# Mutations at the interface of a minibinder and AlkB

The binder covers a mixed surface of AlkB, an alpha-ketoglutarate-dependent dioxygenase from Gammaproteobacteria, where a strand with hydrophobic side chains lies near loops carrying both acidic and basic residues. The binder is a helical protein of 92 residues. All structures and effects on binding are computed rather than measured.

Target sequence: MDQSGLFDLNSQPDQGETLQLGDAALVDFPTAFDRETSQALFDRLYQDIPWRQESLWIGGKRREVPRLQCWMGDAASLYSYSGMRLQPVAWHSTVLEIRRRAEELSQCSFNSVLLNLYRDGLDSVAWHADDEAELGDDPVIASVSLGADRPFQLKSRHSQPPEKHQIWLKNGSILVMGKGIQNRWLHQLPKVKSLKEARINLTFRQVQKLNAQA

Starting design: EFEEFNFFFTGNEEFREFFKRRYREFLDILDDAEDEEEAEELFKEFIEYLREEAEEFGDLSEKGQEAFDKYEPELKEDFKEYLKDRREEKNQ

In silico complex, binder last:
């Protein structure tokens, strides 16, 4: 009997690890991509994605948000909302490969992705939910992680004291955030001062089609 | 919290979504503030930035300015609660 192979979940499809959060769930697939594949995907996206850093002019200074981003997706998904001011970037072939895996594990279809590059542990994202109007009432999100492992924190939106959880998003993992998560929970990626390595996140969504305008 | 903020302006969903996005980015930038005095000054400057951007969205009605003036005190209270929660998280 193989001491490691008989129960090696890394060699088996898709036995996600569930964290139940009230009547909603997170399902983490920590070996969705093996290490060699994850490194190749990271390297390709790091080089190929047209990363941009958003900034605000506040107090007479340009203040940059602490990460780089790229929004990618189907060309028709947001045409009529000029408030976005941007059209999504056309799909990169590597991102489509990653989407196929995310769709397989989540059993959902996705037509849009937000890519985030955290260059080191000083890059972060503050507490938020993925609750943009175009995502509809109760979105399912698939969150892919490549590169450095990072802590990922959740807190409940409407309870006192808030219920809190932390998980580690590992290189090559896919976290499926099920229905109810964005409506009841906030999440963040806190700074890690000592971390020097980069992380790429791909957050897959289904953007709902806009109603026709007369 | 953010839901109340969504309806300050005259039903303009484009501006509402723009605001949600910028407020998230503001909160990201706020993480670099050294103390609460700096954070409060950044908040005042962010509010001024929003007023300027609302004008650039066109079709901003007079009611949008009145709504902003009416809800700015509530925004400040929500922001102070955010700072309190952040302070408690850092102490854990």
């Amino acid at each position: 009997m193989d001491q490691s192979g008989l129960f090696d979940l890394n060699s088996q499809p898709d036995q996600g690890e569930t964290l139940q959060l009230g009547d909603a769930a997170l399902v983490d697939f920590p070996t969705a991509f093996d290490r060699e594949t994850s490194q190749a995907l990271f390297d390709r996206l790091y080089q190929d994605i047209p990363w941009r850093q958003e900034s605000l002019w506040i107090g007479g200074k340009r203040r940059e948000v602490p990460r780089l981003q790229c929004w990618m997706g189907d060309a028709a998904s947001l045409y009529s909302y000029s408030g976005m001011r941007l059209q999504p970037v056309a799909w990169h072939s590597t991102v489509l490969e990653i989407r196929r895996r995310a769709e397989e594990l989540s059993q959902c279809s996705f037509n849009s992705v937000l890519l985030n590059l955290y260059r080191d542990g000083l890059d972060s994202v503050a507490w938020h939910a993925d609750d943009e109007a175009e995502l509809g009432d109760d979105p399912v999100i698939a969150s892919v992680s490549l590169g450095a492992d990072r802590p990922f924190q959740l807190k409940s939106r409407h309870s006192q004291p808030p219920e809190k959880h932390q998980i580690w998003l590992k290189n090559g993992s896919i976290l499926v955030m099920g229905k109810g998560i964005q409506n009841r929970w906030l999440h963040q990626l806190p700074k890690v001062k000592s971390l020097k390595e980069a992380r790429i996140n791909l957050t897959f969504r289904q953007v709902q089609k806009l109603n026709a305008q007369a | 919290e953010f839901e109340e903020f969504n309806f300050f302006f005259t039903g303009n969903e484009e501006f509402r979504e723009f605001f949600k996005r910028r407020y998230r980015e503001f909160l990201d930038i706020l993480d670099d503030a050294e103390d609460e005095e700096e954070a409060e000054e950044l908040f005042k400057e962010f509010i001024e930035y929003l007023r300027e951007e609302a004008e650039e969205f066109g079709d901003l009605s007079e009611k949008g300015q009145e709504a902003f003036d009416k809800y700015e005190p509530e925004l400040k209270e929500d922001f102070k609660e955010y700072l309190k929660d952040r302070r408690e998280e850092k102490n854990q």

At the start, binder helix 1 supplies most contacts. Its K20 and R24 form salt bridges with the target's acidic D131–E132 loop, and its D28 pairs with target R67. Binder F26 and I29, with F46 and Y49 from helix 2, cover target L56 and I58. Each round mutates the running best and is compared with it.

## Round 1: R21Y/E89Q

The predicted effect of R21Y/E89Q is neutral, and the starting design stays. In helix 1, R21 only grazes target L86, whereas tyrosine meets target Y81 and S82 and hydrogen-bonds to E132. In helix 3, Q89 loses the glutamate's hydrogen bond to target W127. Gains and losses may cancel.

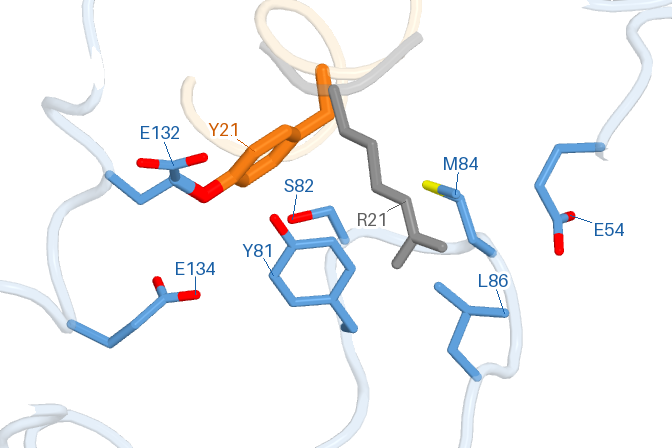
R21Y near target Y81, S82, L86 and E132, with the old side chain in gray, the new one in orange and target residues in blue. In every panel, a dashed line is a polar contact in that particular model; the discussion ignores those that don't recur across predictions.

## Round 2: E13Q

E13Q is predicted to be helpful and enters the running best. Both side chains at this helix 1 position only brush target A133, although the binder repositions. Removing a negative charge near an acidic stretch of the target may help, but no new contact explains the gain.

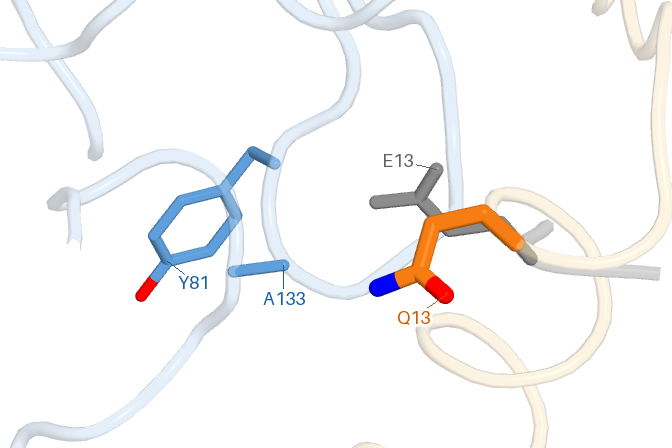
E13Q beside target Y81 and A133.

## Round 3: K20E/E45S

K20E/E45S is expected to reduce affinity and is dropped. In helix 1, reversing the charge of K20 removes its salt bridge to target D131 and its hydrogen bond to that residue's backbone. In helix 2, serine loosens the contact with target G59. The charge reversal is the likelier cause, though it is not tested alone.

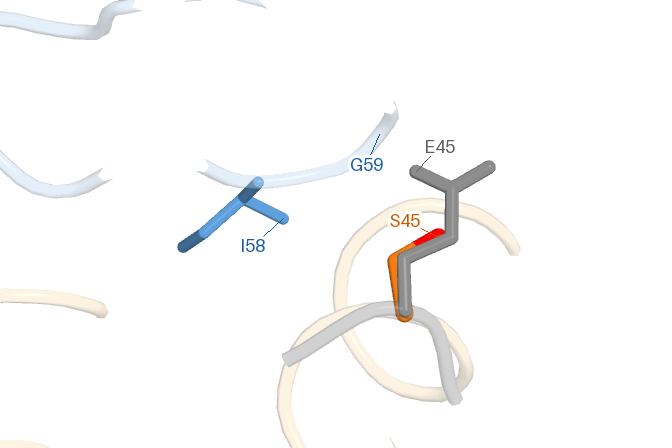
E45S with target I58 and G59.

## Round 4: I29R

The predicted effect of I29R is strongly negative, so isoleucine stays. I29 in helix 1 nestles against target L56, R63, E64 and V65, while the arginine variant cannot be placed reliably on the target. A long cationic side chain probably fits poorly between hydrophobic residues and another arginine.

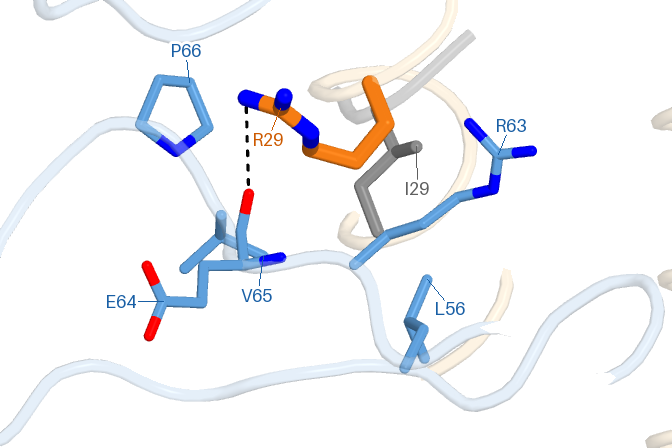
I29R among target L56, R63, E64 and V65.

## Round 5: L42R

L42R is predicted to be harmless but brings no gain and is not kept. L42 in helix 2 skims target I58 and R63. Arginine puts a like charge near the latter, and binder D32 loses its salt bridge to target K191. The interface seems to tolerate both changes.

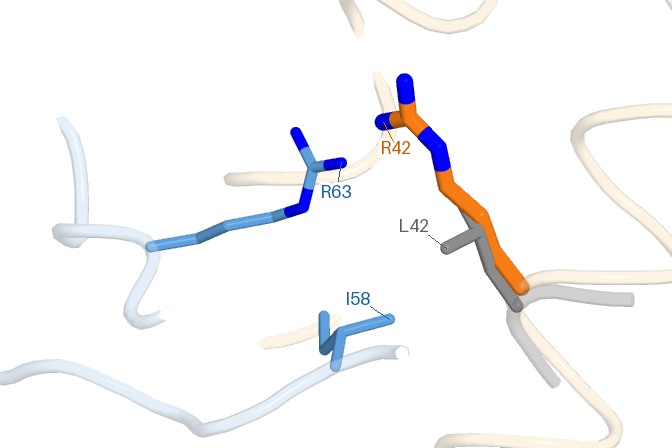
L42R near target I58 and R63.

## Round 6: F8H/D28E

F8H/D28E is predicted to be harmful and is discarded. Binder loop position 8 goes from no stable contact to a faint one with target Y79. In helix 1, E28 keeps the aspartate's salt bridge to target R67 and hydrogen bond to the A126 backbone. The contacts do not explain the loss, though accommodating the longer side chain may displace the binder.

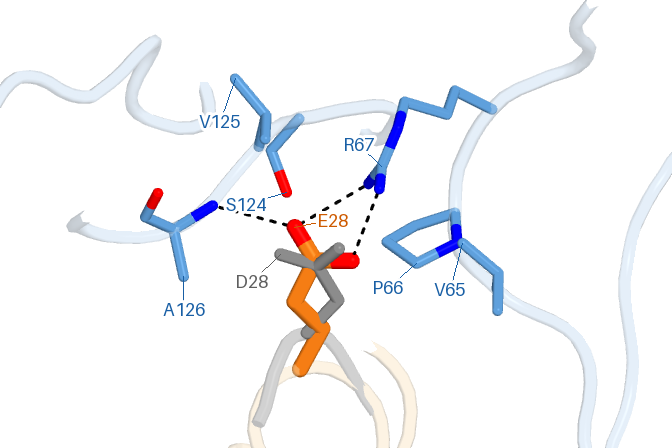
D28E with target P66, R67, V125 and A126.

## Round 7: E1A

E1A is expected to leave affinity about the same and is not carried forward. Neither residue at the binder's N-terminus engages the target. The binder settles differently: its L42 gains target R63, its F26 loses target I58, and its I29 loses target E64 and V65, at no evident net cost.

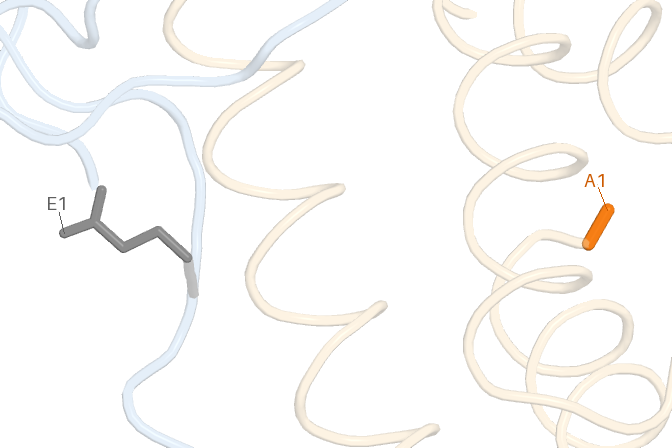
E1A, with the old binder laid onto the new pose and no target residue close enough to draw.

## Round 8: F9Y/E45D

For F9Y/E45D the predicted effect is neutral, and the running best stands. The ring at binder loop position 9 trades target G83 for L210. In helix 2, the shorter D45 keeps target G59 and adds I58. Neither residue gains a hydrogen bond or salt bridge.

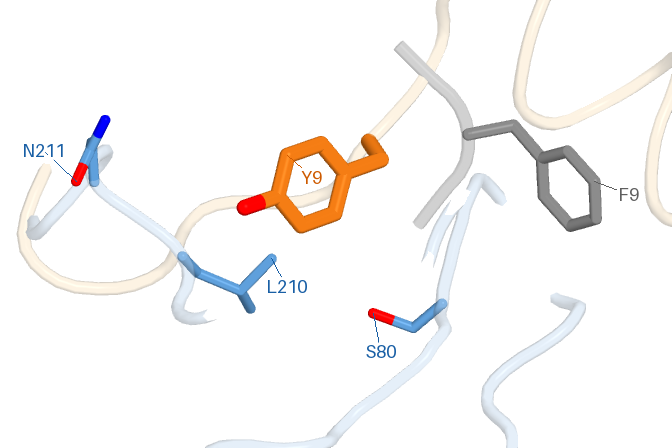
F9Y near target S80, L210 and N211, with the old binder laid onto the new pose.

## Round 9: F9L/E45Y

F9L/E45Y is predicted to be harmless, without improving on the running best. Leucine weakens the binder loop's contact with target G83, while Y45 in helix 2 lies against target I58 as well as G59. Position 45 appears to accept both acidic and aromatic side chains.

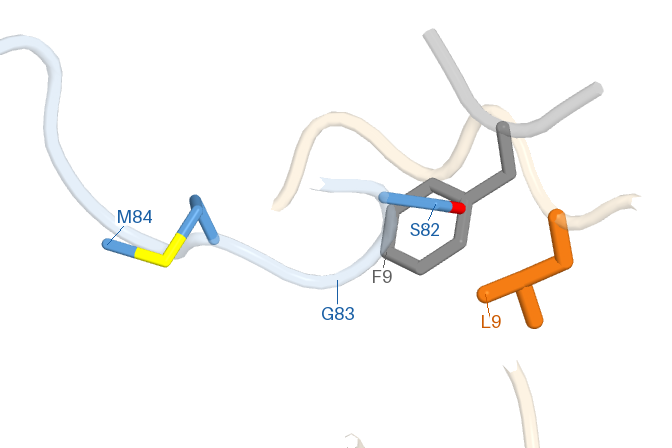
F9L beside target S82, G83 and M84.

## Round 10: D28V/L42F

D28V/L42F is expected to reduce affinity sharply and is rejected. Valine in helix 1 still rests on target P66 and V125, but cannot make the aspartate's salt bridge to R67 or hydrogen bond to the A126 backbone. In helix 2, F42 sits more firmly than leucine against target I58 and reaches G59. The lost bonds probably dominate, despite new salt bridges elsewhere, although the bulkier F42 may contribute.

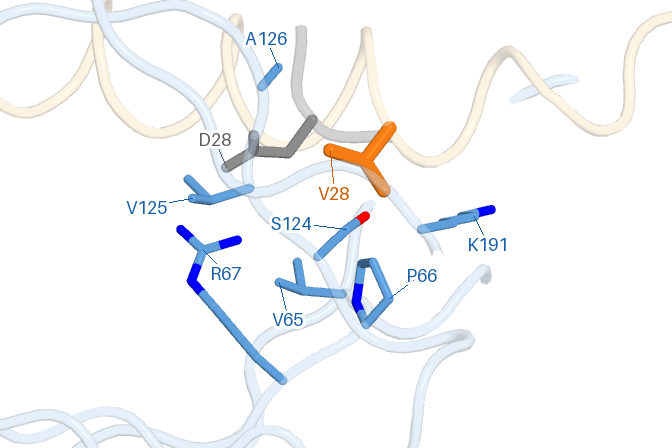
D28V among target P66, R67, S124, V125 and A126.

## Round 11: F2Y/R22W

The predicted effect of F2Y/R22W is negative, and neither mutation is kept. Binder loop position 2 has no lasting contact before or after. In helix 1, tryptophan presses against target L56, which R22 only grazes. Meanwhile, binder E17 loses its hydrogen bond to the target A133 backbone, and binder I29 loses target E64 and V65. The large indole may push the helix into a poorer position.

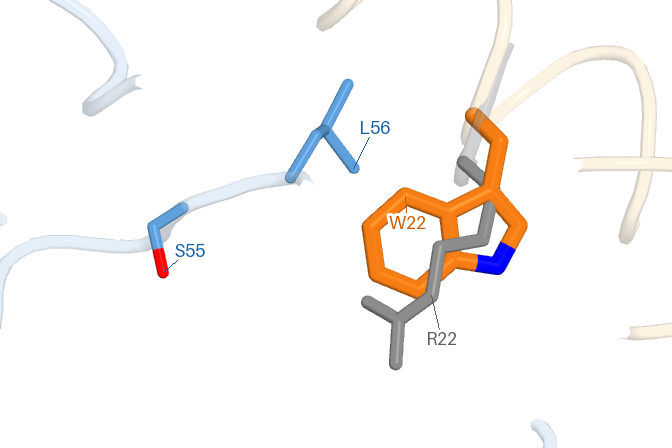
R22W next to target S55 and L56.

## Round 12: N6D/L27V

N6D/L27V is expected to make little difference to affinity, so the running best is unchanged. Binder loop position 6, previously unengaged, now meets target L86. In helix 1, valine skims target A126 just as leucine does. Both positions seem peripheral.

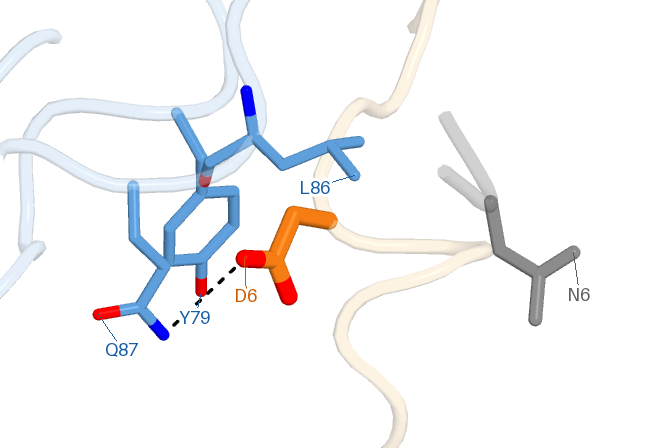
N6D near target Y79, L86 and Q87, with the old binder laid onto the new pose.

## Round 13: F18H/E25F

F18H/E25F is expected to enhance affinity, and both helix 1 mutations join the running best. Binder E25 holds a carboxylate against target L56 and V65, close to the like charge of target E54. Phenylalanine contacts all three without that repulsion. H18 gives up most of F18's contact with target G83 and M84, so the better hydrophobic match at position 25 is the likelier source of the gain, though it is not isolated.

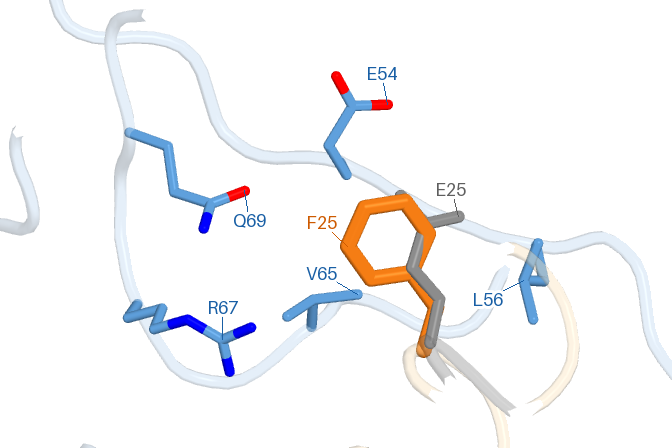
E25F with target E54, L56 and V65.

## Round 14: F9Y/D32N

The predicted effect of F9Y/D32N is neutral, and the pair is set aside. Binder loop position 9 exchanges target M84 for glancing contacts with Y81 and Q213. In helix 1, asparagine loses the salt bridge to target K191. As in round 5, that bridge appears dispensable.

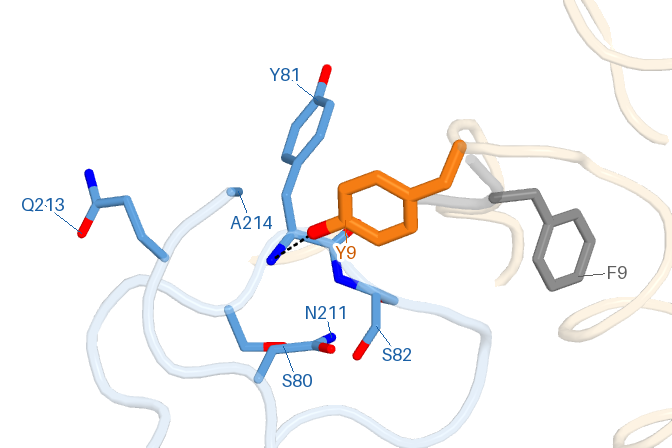
F9Y near target Y81 and Q213, with the old binder laid onto the new pose.

## Round 15: G11M/Y49E

G11M/Y49E has a positive predicted effect and gives the new running best. In helix 1, methionine reaches target Y81 where glycine has no stable contact. In helix 2, E49 keeps the tyrosine's contact with target W57 but loses L56. As the binder moves, its F7 and F9 leave target M84, and its E14 gains hydrogen bonds to target S82 and the Y81 backbone. A closer fit to this loop may explain the gain, but neither mutation can be credited alone.

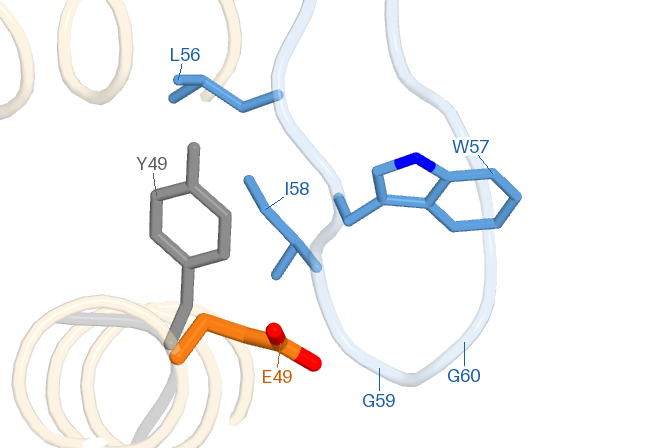
Y49E beside target L56, W57 and I58.

## Round 16: N6Q

N6Q is predicted to be harmless but no better, and is not retained. Asparagine in the binder's N-terminal loop only brushes target L210, and glutamine holds no contact, so there is probably little to lose.

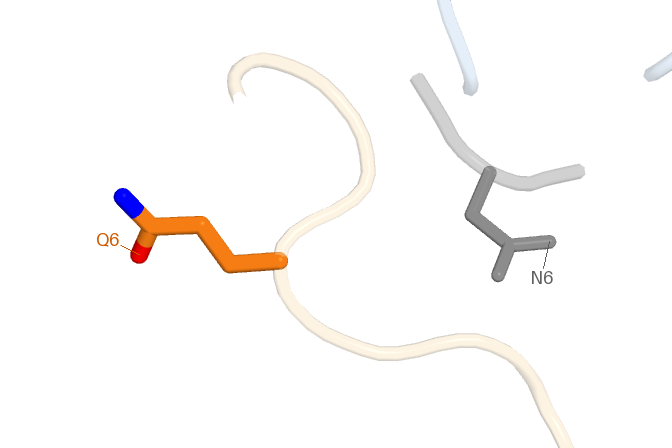
N6Q, with the old binder laid onto the new pose and no target residue within drawing range.

## Round 17: F26T

F26T is predicted to be very harmful, so phenylalanine stays. Its ring in helix 1 lies against target I58, whereas threonine scarcely reaches L56 or I58. The binder moves, and its F8, F9 and E14 lose interactions with target Y81, A133 and S80, respectively. Because round 7 loses the I58 contact without penalty, the ring may also support the binder's own fold or orientation.

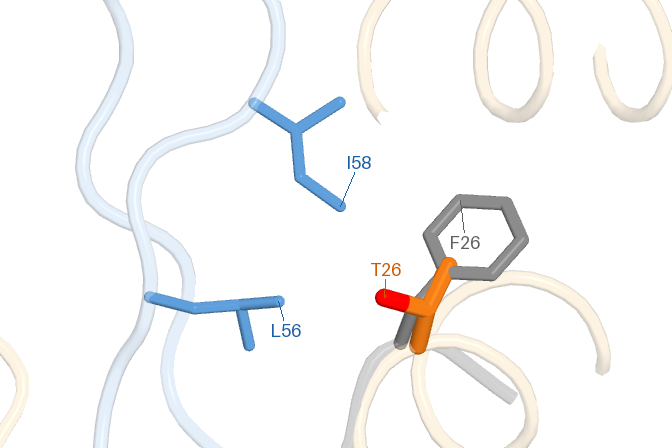
F26T with target L56 and I58.

## Round 18: E88L

E88L has a neutral predicted effect and is not adopted. Neither side chain at this helix 3 position engages the target. Neighbouring binder E89 loses its hydrogen bond to target W127, which seems to matter little, as in round 1.

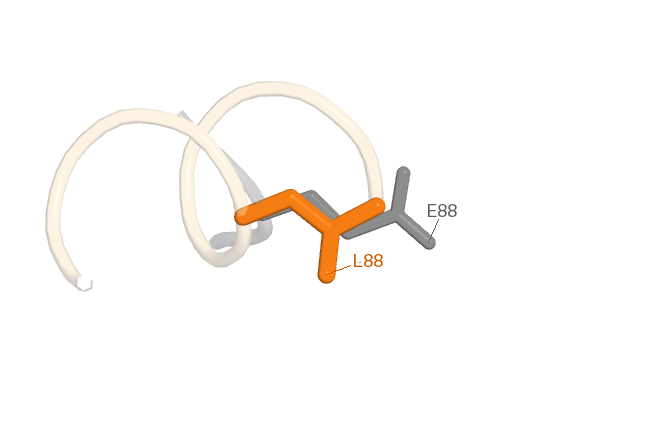
E88L, with no target residue near enough to draw.

## The final design

The overall best comes from round 15 and carries G11M/E13Q/F18H/E25F/Y49E. Together, these mutations are expected to enhance affinity greatly over the start, and the interface is predicted with confidence.

Final design: EFEEFNFFFTMNQEFREHFKRRYRFFLDILDDAEDEEEAEELFKEFIEELREEAEEFGDLSEKGQEAFDKYEPELKEDFKEYLKDRREEKNQ

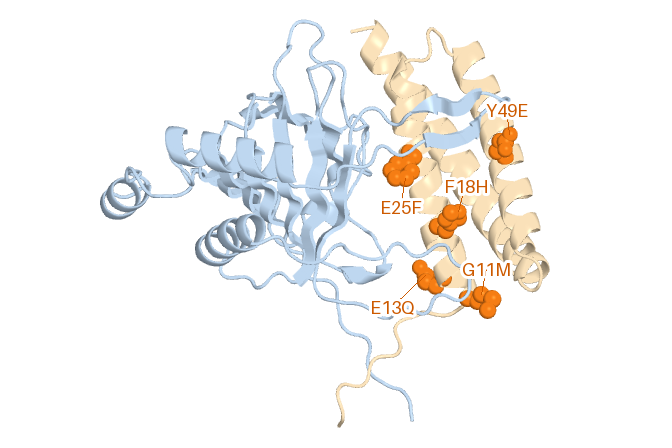
The final complex, with the target in pale blue, the binder in pale orange and side chains that differ from the start as orange spheres.

## What the predictions favor

The predictions favor a helix 1 that matches both kinds of target surface. Against target L56, I58 and V65, they favor large hydrophobic side chains: phenylalanine at binder positions 25 and 26, and isoleucine at 29. For the charged loops, they favor aspartate at binder position 28, bonding to target R67 and the A126 backbone, and lysine at 20, facing target D131. Binder R24 pairs with the same acidic loop but is never varied. Glutamine is preferred to glutamate at binder position 13, and M11 and E49 are favored as a pair, with binder M11 and E14 engaging the target loop around Y81.

The clearest things to avoid are arginine at binder position 29 and the small, polar threonine at 26. Paired mutations also argue, less directly, against replacing binder D28, reversing the charge at 20 or placing tryptophan at 22. The changes tried at binder positions 1, 6, 9, 21, 27, 32, 88 and 89 have little predicted effect.